Biochemist: The target is the non-specific DNA-binding protein Dps: MNKQVANYGLFYTKLHQLHWYVKGANFFTLHVKFEELYNQTTEILDELAERLLQINGRPYSTLREFLEHASLKEQPYINPLSEKEMVQTAVDDLVLLRDELEEGIVISDREGDAVTNDTLIAIKNKLDKTIWFYTAFLGKDPVPQKNN

The starting design is a 71-residue minibinder: GMSRRARRRALREEFRAFADAAIENARRAVREALEDIERGEEVYGYTAEDVEAEMREVDRFAERFREAEEQ

Folding the sequences together gives this model.
């Protein structure tokens, strides 16, 4: 679960990069949508960190710890990205976050930690809706898979 | 518990409500940009024509989204 804290900490910064640098025909739409997403990311980060504290864990709490432990990758904004590339980046990151959340869902269920399990399932539902919506911005790309 | 058909219906309604809210929020952002331009504000270098074109893109997205949702 603490790796997920690091992931959402990093994702928050990545979404700010997208929010600041987006340009194009859908600027105002994506400018607000990336902001909404990093606000959602902050809420999820807080939920994960507080659950860790409740079970006597120590959530990562510094940018250095986030960078060291996150699975997500970041880079300076040197080469401009198109709107489509930015949305693709967000979707790819969201899918990675969901896949790792699934690991936590399996583990918490096996260990009988119903509260953590319910928390992670609720977060997964938020990610499923978000992925579904942002995938539609990729034009002819299909909506999220039908295996919900 | 609840039947499989009822669960699928509830989930579809939840996703539809999420999408409707997200699209309306996008429309609000584009409308506010147009209002700012009409007041003479420079909005990230975009013109009224650019913003009006974006409103049409939001409408096309909403239509395509509903078509994809029906699949």
């Amino acid at each position: 679960m603490n790796k997920q804290v690091a992931n959402y900490g990093l994702f928050y910064t990545k979404l700010h990069q997208l929010h600041w640098y987006v340009k194009g025909a859908n600027f105002f739409t994506l400018h607000v949508k990336f902001e909404e997403l990093y606000n959602q990311t902050t809420e999820i980060l807080d939920e994960l960190a507080e659950r860790l504290l409740q079970i006597n864990g120590r959530p990562y709490s510094t940018l250095r710890e986030f960078l060291e432990h996150a699975s997500l990758k970041e880079q300076p904004y040197i080469n401009p990205l198109s709107e489509k590339e930015m949305v693709q980046t967000a979707v790819d990151d969201l899918v990675l976050l969901r896949d790792e959340l699934e690991e936590g869902i399996v583990i918490s269920d096996r260990e009988g930690d119903a509260v953590t399990n319910d928390t992670l399932i609720a977060i997964k539902n938020k990610l499923d809706k978000t992925i579904w919506f942002y995938t539609a911005f990729l034009g002819k790309d299909p909506v999220p898979q039908k295996n919900n | 518990g609840m039947s499989r058909r009822a669960r699928r219906r509830a989930l579809r309604e939840e996703f539809r409500a999420f999408a409707d809210a997200a699209i309306e929020n996008a429309r609000r952002a584009v409308r506010e940009a147009l209002e700012d331009i009409e007041r003479g504000e420079e909005v990230y270098g975009y013109t009224a024509e650019d913003v009006e074109a974006e409103m049409r893109e939001v409408d096309r997205f909403a239509e395509r989204f509903r078509e994809a949702e029906e699949q």

What does the site look like?

Structural biologist: Two binder helices and their connecting loop cover two patches of Dps. One runs from Gly24 to Glu36 and includes Phe27 and Phe28; the other includes Lys129, Trp132, Phe133 and Phe137. All the structures and binding changes here are computed, not measured.

Biochemist: Binder Ala33, in the first helix, rests on target Phe28. Does binding rise with Ala33 to Met?

Structural biologist: No, predicted binding falls sharply, and no reliable bound arrangement emerges. Methionine probably needs more room than is available beside that ring.

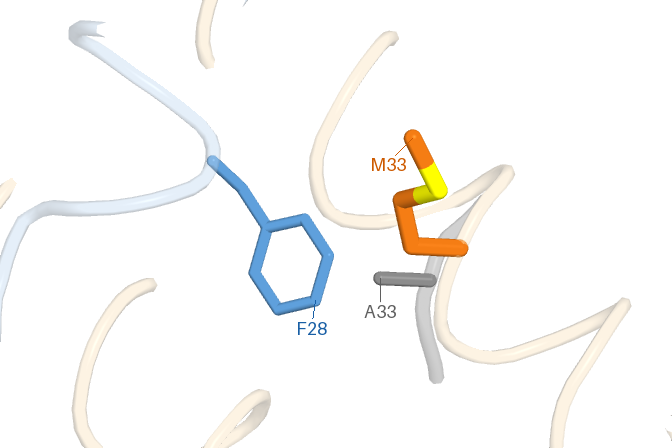
Ala33 to Met beside target Phe28, with the old side chain gray, the new one orange and target residues blue. Each close-up shows one of several predicted models, with close polar atoms joined by dashes; the text follows the consensus of the predictions, so the two can differ.

Biochemist: Would Ala33 to Trp, at that same contact, be preferred over the starting design?

Structural biologist: No, the start is predicted to bind far better. The variant cannot be placed with confidence, and bulk likely outweighs any benefit from aromatic stacking.

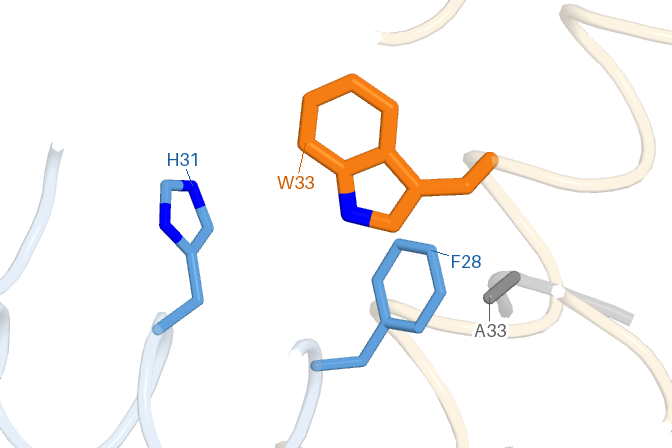
Ala33 to Trp near target Phe28 and His31.

Biochemist: Binder Val30 grazes target Phe28 and Thr29, while Phe61, in the second helix, lies against target Phe133, Ala136 and Phe137. What is your estimate for Val30 to Tyr, Ala33 to Trp and Phe61 to Leu together?

Structural biologist: They greatly weaken modelled binding and leave the pose uncertain. Trp33 is damaging enough alone, so this says little about the other two.

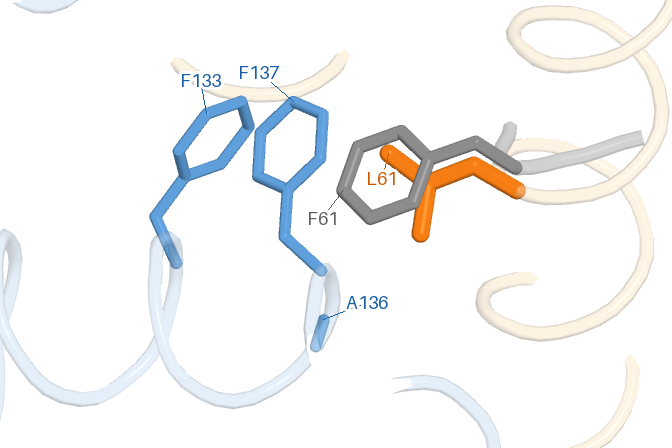
Phe61 to Leu, laid onto the earlier pose, with target Phe133, Ala136 and Phe137.

Biochemist: Does Phe61 to Ser alone enhance binding at that hydrophobic patch?

Structural biologist: No, it reduces predicted binding, with no dependable pose. A small polar side chain presumably leaves the patch uncovered.

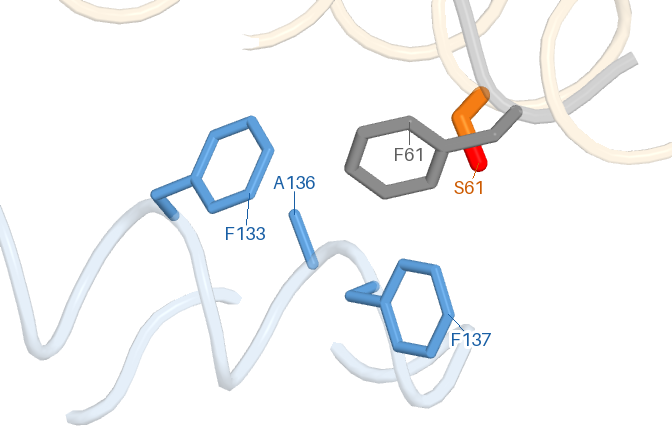
Phe61 to Ser facing target Phe133, Ala136 and Phe137.

Biochemist: Binder Ala22, in the first helix, touches target Phe133. Does binding rise with Ala22 to Met?

Structural biologist: No, the prediction stays about flat. Methionine keeps Phe133, reaches target Lys33 and Tyr134, and hydrogen-bonds to Lys33 through its backbone. The contacts don't explain why nothing is gained.

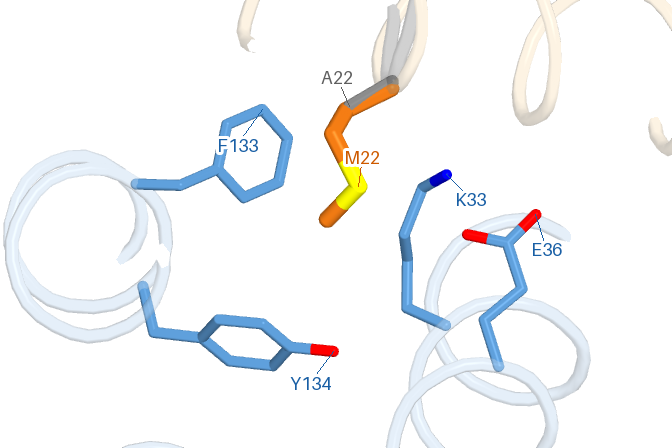
Ala22 to Met among target Lys33, Glu36, Phe133 and Tyr134.

Biochemist: Would Val30 to Gln be preferred, where the first helix just brushes target Phe28 and Thr29?

Structural biologist: No, the start is expected to bind far better, and the variant has no convincing pose. Such light contact hardly explains that; perhaps valine supports the binder's own core.

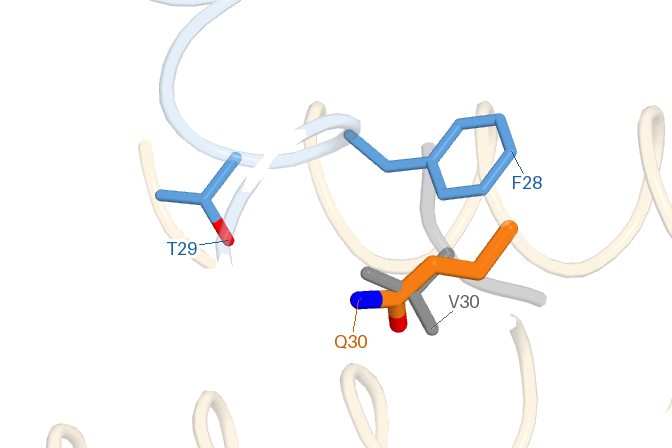
Val30 to Gln near target Phe28 and Thr29.

Biochemist: Binder Asn25, in the first helix, hydrogen-bonds to target Glu36. Does Asn25 to Thr strengthen, weaken or preserve binding?

Structural biologist: It strengthens it, by this estimate. Threonine trades that bond for packing against target Val32, which its methyl group may suit. This variant becomes the current lead, and Thr25 is carried forward.

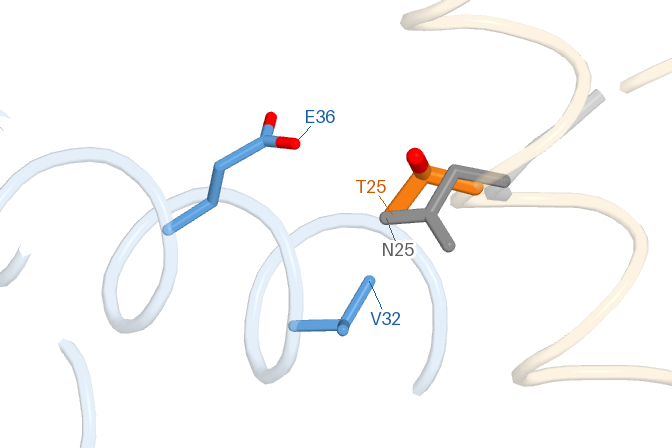
Asn25 to Thr with target Val32 and Glu36.

Biochemist: Binder Glu54, in the second helix, sits against target Ala25, Asn26 and Phe28. It hydrogen-bonds to the backbone of Phe27, Phe28 and Thr29, and to the Thr29 side chain. Does Glu54 to Ala enhance binding?

Structural biologist: No, predicted binding drops steeply, and the placement becomes unreliable. The carboxylate probably caps the exposed amides at the start of that target helix, which alanine cannot do.

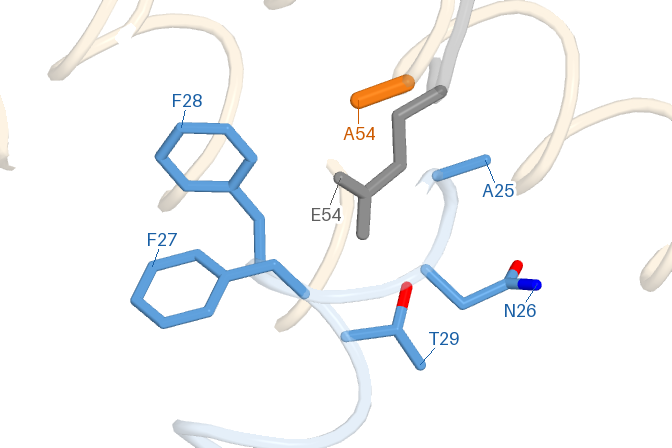
Glu54 to Ala beside target Ala25 through Thr29.

Biochemist: Farther along that binder helix, Glu69 skims target Trp132. Would Glu54 to Val with Glu69 to Lys be preferred?

Structural biologist: No, the current lead binds far better in the prediction, and this pair has no trustworthy pose. Losing the cap is the likely cause, though the lysine's effect isn't separated.

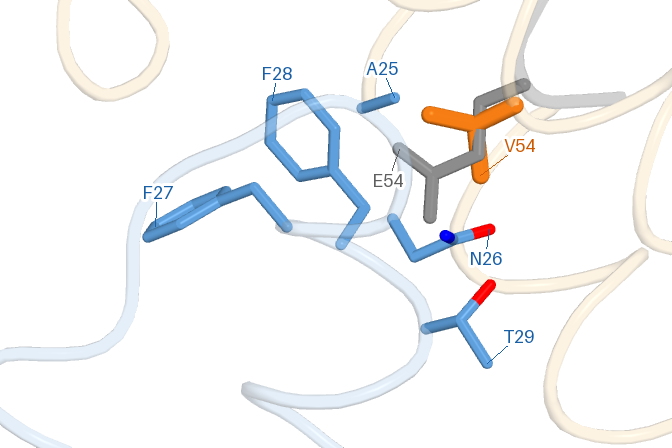
Glu54 to Val, laid onto the earlier pose, with target Ala25 through Thr29.

Biochemist: In the binder's loop, Tyr46 leans on target Phe27 and Phe28 and hydrogen-bonds to the Gly24 backbone. What do you expect from Tyr46 to Trp?

Structural biologist: Much weaker computed binding, without a settled pose. Tryptophan lacks the hydroxyl, and its larger ring may fit poorly.

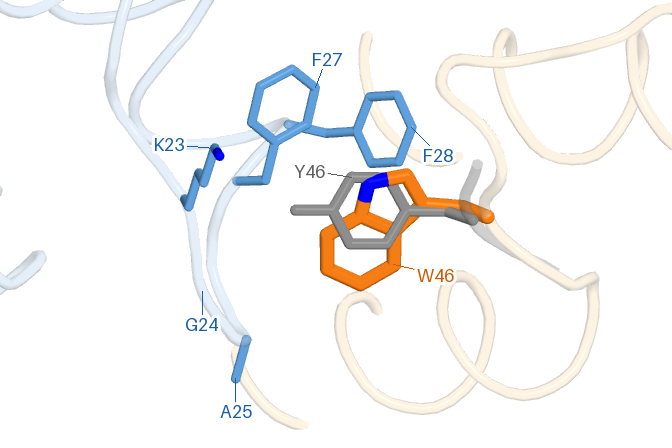
Tyr46 to Trp near target Gly24, Phe27 and Phe28.

Biochemist: Back at the hydrogen bonds to target Phe27 through Thr29, does Glu54 to His enhance binding?

Structural biologist: No, it greatly reduces predicted binding, and the complex is poorly defined. Histidine can hydrogen-bond, but apparently cannot match glutamate's charge and geometry.

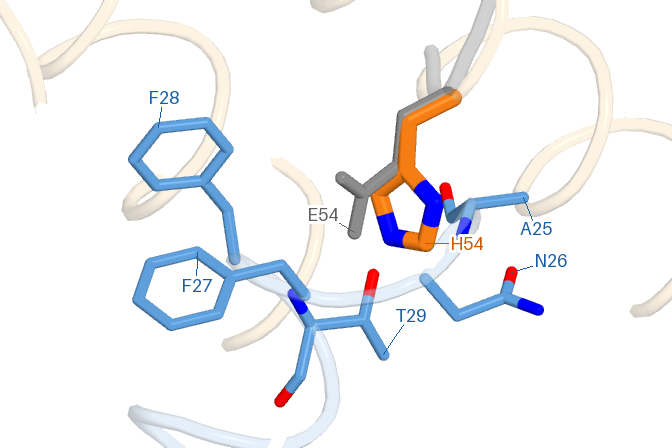
Glu54 to His, laid onto the earlier pose, with target Ala25 through Thr29.

Biochemist: Binder Phe18, in the first helix, contacts target Lys129, Thr130 and Phe133. The binder loop's Tyr44 meets target Phe27 and Phe28, and Phe61 covers its hydrophobic patch. Does binding rise with Phe18 to Trp, Tyr44 to Ile and Phe61 to Tyr?

Structural biologist: No, it is predicted to fall a long way, with no clear pose. Reshaping these aromatic contacts may disturb both patches, but no one substitution can be blamed.

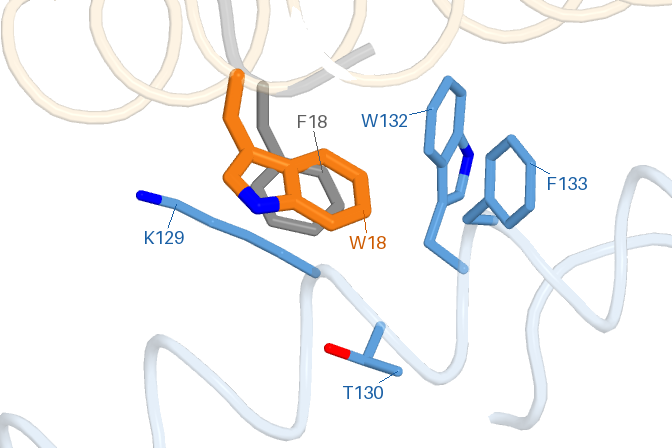
Phe18 to Trp with target Lys129, Thr130, Trp132 and Phe133.

Biochemist: Binder Phe15, in the first helix, touches target Asp128, Lys129 and Trp132. Would Phe15 to Tyr, plus Ala22 to Met beside target Phe133, be preferred?

Structural biologist: Yes, it is predicted to bind better, and both substitutions enter the current lead. Tyr15 keeps Lys129 and Trp132 and exchanges Asp128 for target Pro144. Met22 again meets target Lys33, Phe133 and Tyr134. Nearby, binder Ile23 gains Phe133, while Thr25 leaves target Val32 to hydrogen-bond with Lys33 and Glu36. Met22 alone makes little difference to the start, so tyrosine may drive the gain, but cooperation between Met22 and Thr25 is also possible.

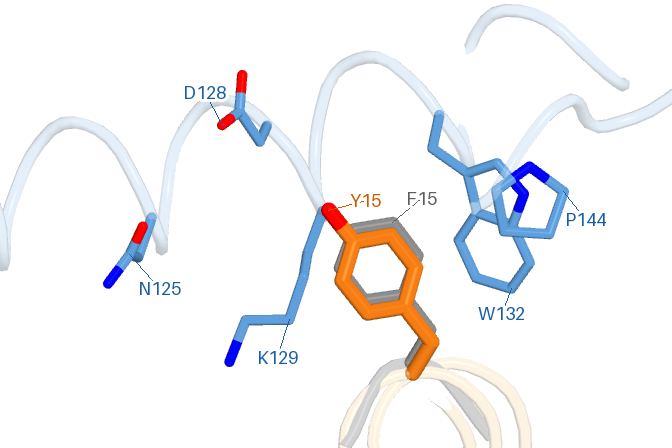
Phe15 to Tyr among target Asp128, Lys129, Trp132 and Pro144.

Biochemist: Binder Phe18 now rests on target Lys129 and Thr130. In the second helix, Phe65 contacts target Trp132, Phe133, Ala136 and Pro142, and Ala68 touches that proline too. What is your estimate for Phe18 to Asp, Phe65 to Trp and Ala68 to Tyr?

Structural biologist: Modelled binding weakens greatly. Asp18 forms a salt bridge with Lys129 but loses Thr130, Trp65 keeps only Trp132 and Ala136, and Tyr68 stays on Pro142. Binder Tyr15, Met22 and Ile23 also lose contacts. The charge pair probably cannot repay the lost packing.

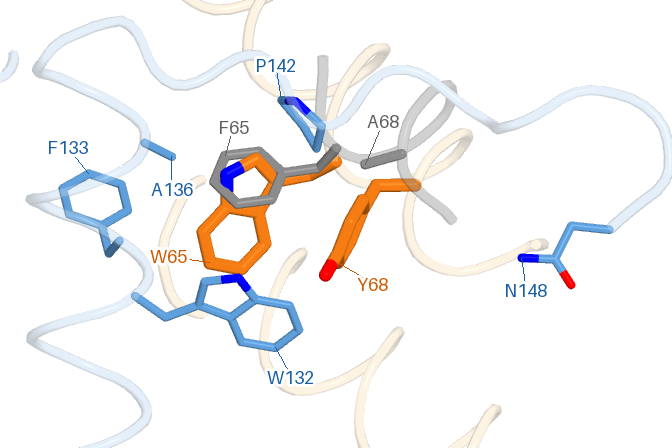
Phe65 to Trp and Ala68 to Tyr with target Trp132, Phe133, Ala136 and Pro142.

Biochemist: Binder Arg12 has no lasting target contact, while Tyr15 and Phe18 both lie against target Lys129. Does combining Arg12 to Pro, Tyr15 to Glu and Phe18 to Lys enhance binding?

Structural biologist: No, predicted binding is far lower, and no credible pose remains. Proline may disrupt the first helix, while the charged replacements remove aromatic packing.

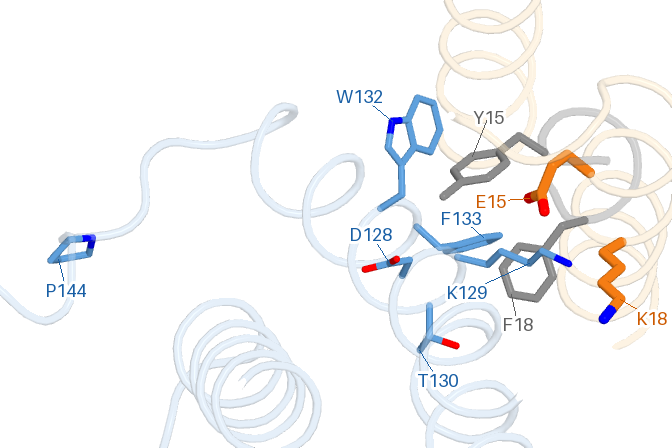
Tyr15 to Glu and Phe18 to Lys near target Lys129, Thr130, Trp132 and Pro144.

Biochemist: Binder Ala29 touches target Val32, Phe61 covers the patch around target Phe137, and Glu70 makes no consistent contact. Does binding rise with Ala29 to Leu, Phe61 to Ala and Glu70 to Ser?

Structural biologist: No, computed binding falls heavily, leaving the placement in doubt. Leucine could crowd one patch while alanine uncovers the other.

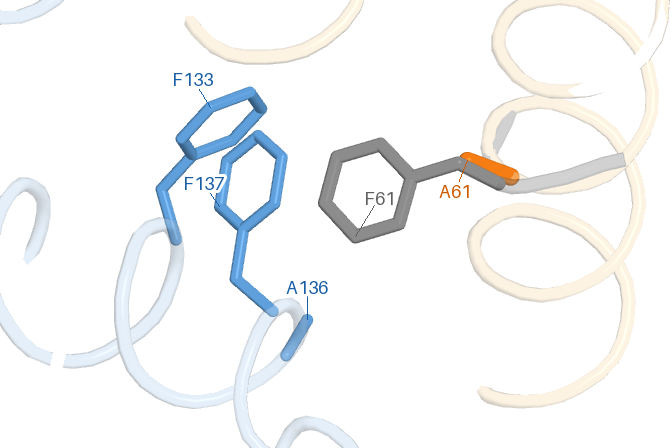
Phe61 to Ala, laid onto the earlier pose, with target Phe133, Ala136 and Phe137.

Biochemist: Binder Thr25 bonds to target Lys33 and Glu36, Glu54 holds the start of that target helix, and Phe61 fills its patch. Would Thr25 to Asp, Glu54 to Gly and Phe61 to Val be preferred?

Structural biologist: No, the current lead is predicted to bind far better. Asp25 puts negative charge beside Glu36, Gly54 loses the hydrogen bonds, and Val61 reaches only target Phe137. Each plausibly contributes.

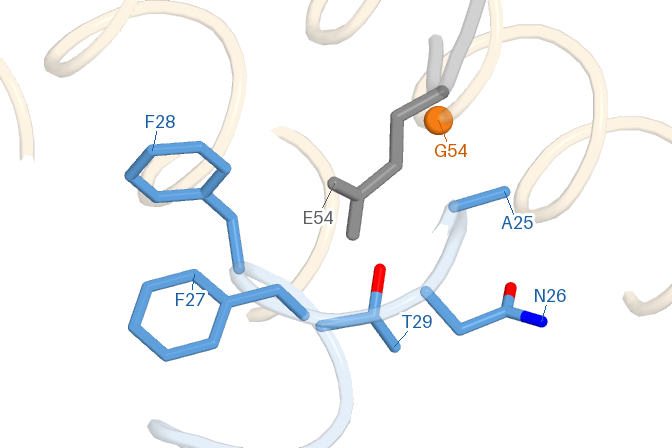
Glu54 to Gly beside target Ala25 through Thr29.

Biochemist: Does Phe61 to Asp, replacing the ring on target Phe133, Ala136 and Phe137, strengthen, weaken or preserve binding?

Structural biologist: It weakens it, by this estimate. Binder Asp61 and Glu57 form salt bridges with target Lys140, but the ring's contacts disappear. Charge pairing seems a poor substitute for covering this surface.

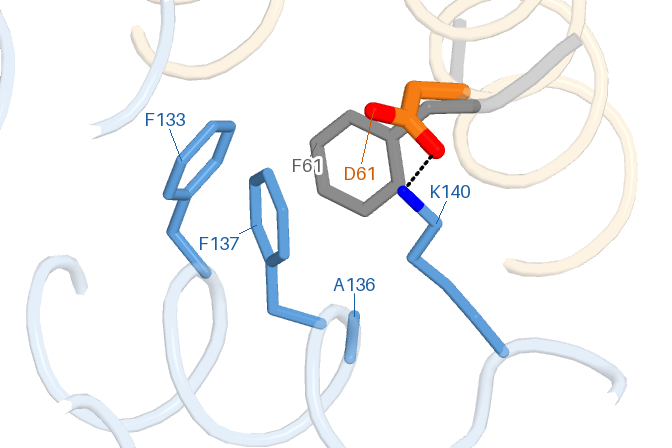
Phe61 to Asp with target Phe133, Ala136, Phe137 and Lys140.

Biochemist: Binder Ala21 and Glu69 have no persistent target contacts, while Phe65 touches target Trp132, Phe133, Ala136 and Pro142. Does combining Ala21 to Glu, Phe65 to Leu and Glu69 to Leu enhance binding?

Structural biologist: Yes, it enhances predicted binding, and all three are kept. Leu65 retains Trp132 and Phe133, Leu69 reaches target Trp132 and Pro144, and Glu21 still makes no steady contact. Binder Met22 loses target Tyr134, and Ile23 loses Phe133. Broader hydrophobic coverage of Trp132 may explain the gain, though no substitution is isolated.

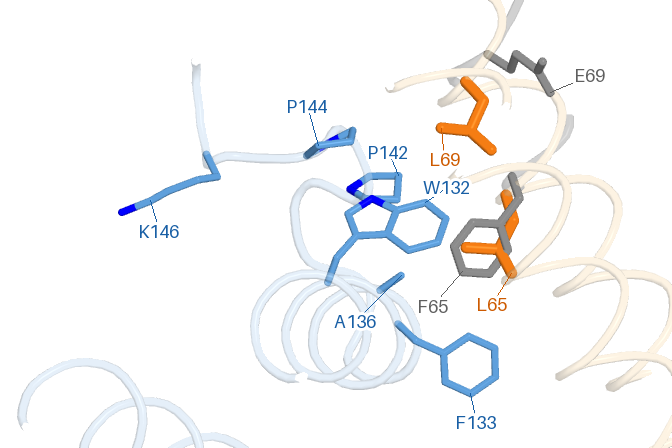
Phe65 to Leu and Glu69 to Leu with target Trp132, Phe133, Pro142 and Pro144.

Biochemist: Which design ranks best overall?

Structural biologist: That variant, with this sequence: GMSRRARRRALREEYRAFADEMIETARRAVREALEDIERGEEVYGYTAEDVEAEMREVDRFAERLREALEQ

It carries Phe15 to Tyr, Ala21 to Glu, Ala22 to Met, Asn25 to Thr, Phe65 to Leu and Glu69 to Leu. Its interface is confidently modelled, and it is predicted to bind far better than the start.

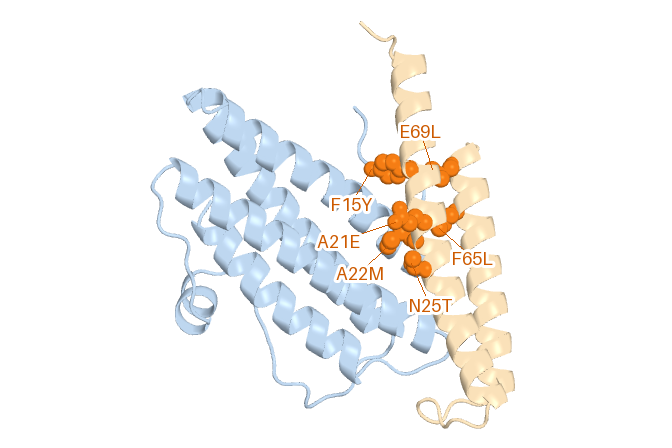
The final complex, with Dps pale blue, the binder pale orange and side chains that differ from the start as orange spheres.

Biochemist: So what does this target want from a binder?

Structural biologist: Around target Phe27 and Phe28, the predictions favor binder Glu54 hydrogen-bonding to the backbone, tyrosine at 46, valine at 30 and a small alanine at 33. Binder Tyr44 and Ala29 also pack on this patch, though neither is varied alone. Threonine is preferred to asparagine at binder position 25.

At the other patch, they favor binder Phe61 over target Phe133, Ala136 and Phe137. With less certainty about each residue's share, they also favor aromatic rings at binder positions 15 and 18 along target Lys129, methionine at 22, and leucines at 65 and 69 around target Trp132.

They argue against bulk at binder position 33, glutamine at 30, tryptophan at 46, replacing Glu54, and trading aromatic packing for charge, even where a salt bridge forms.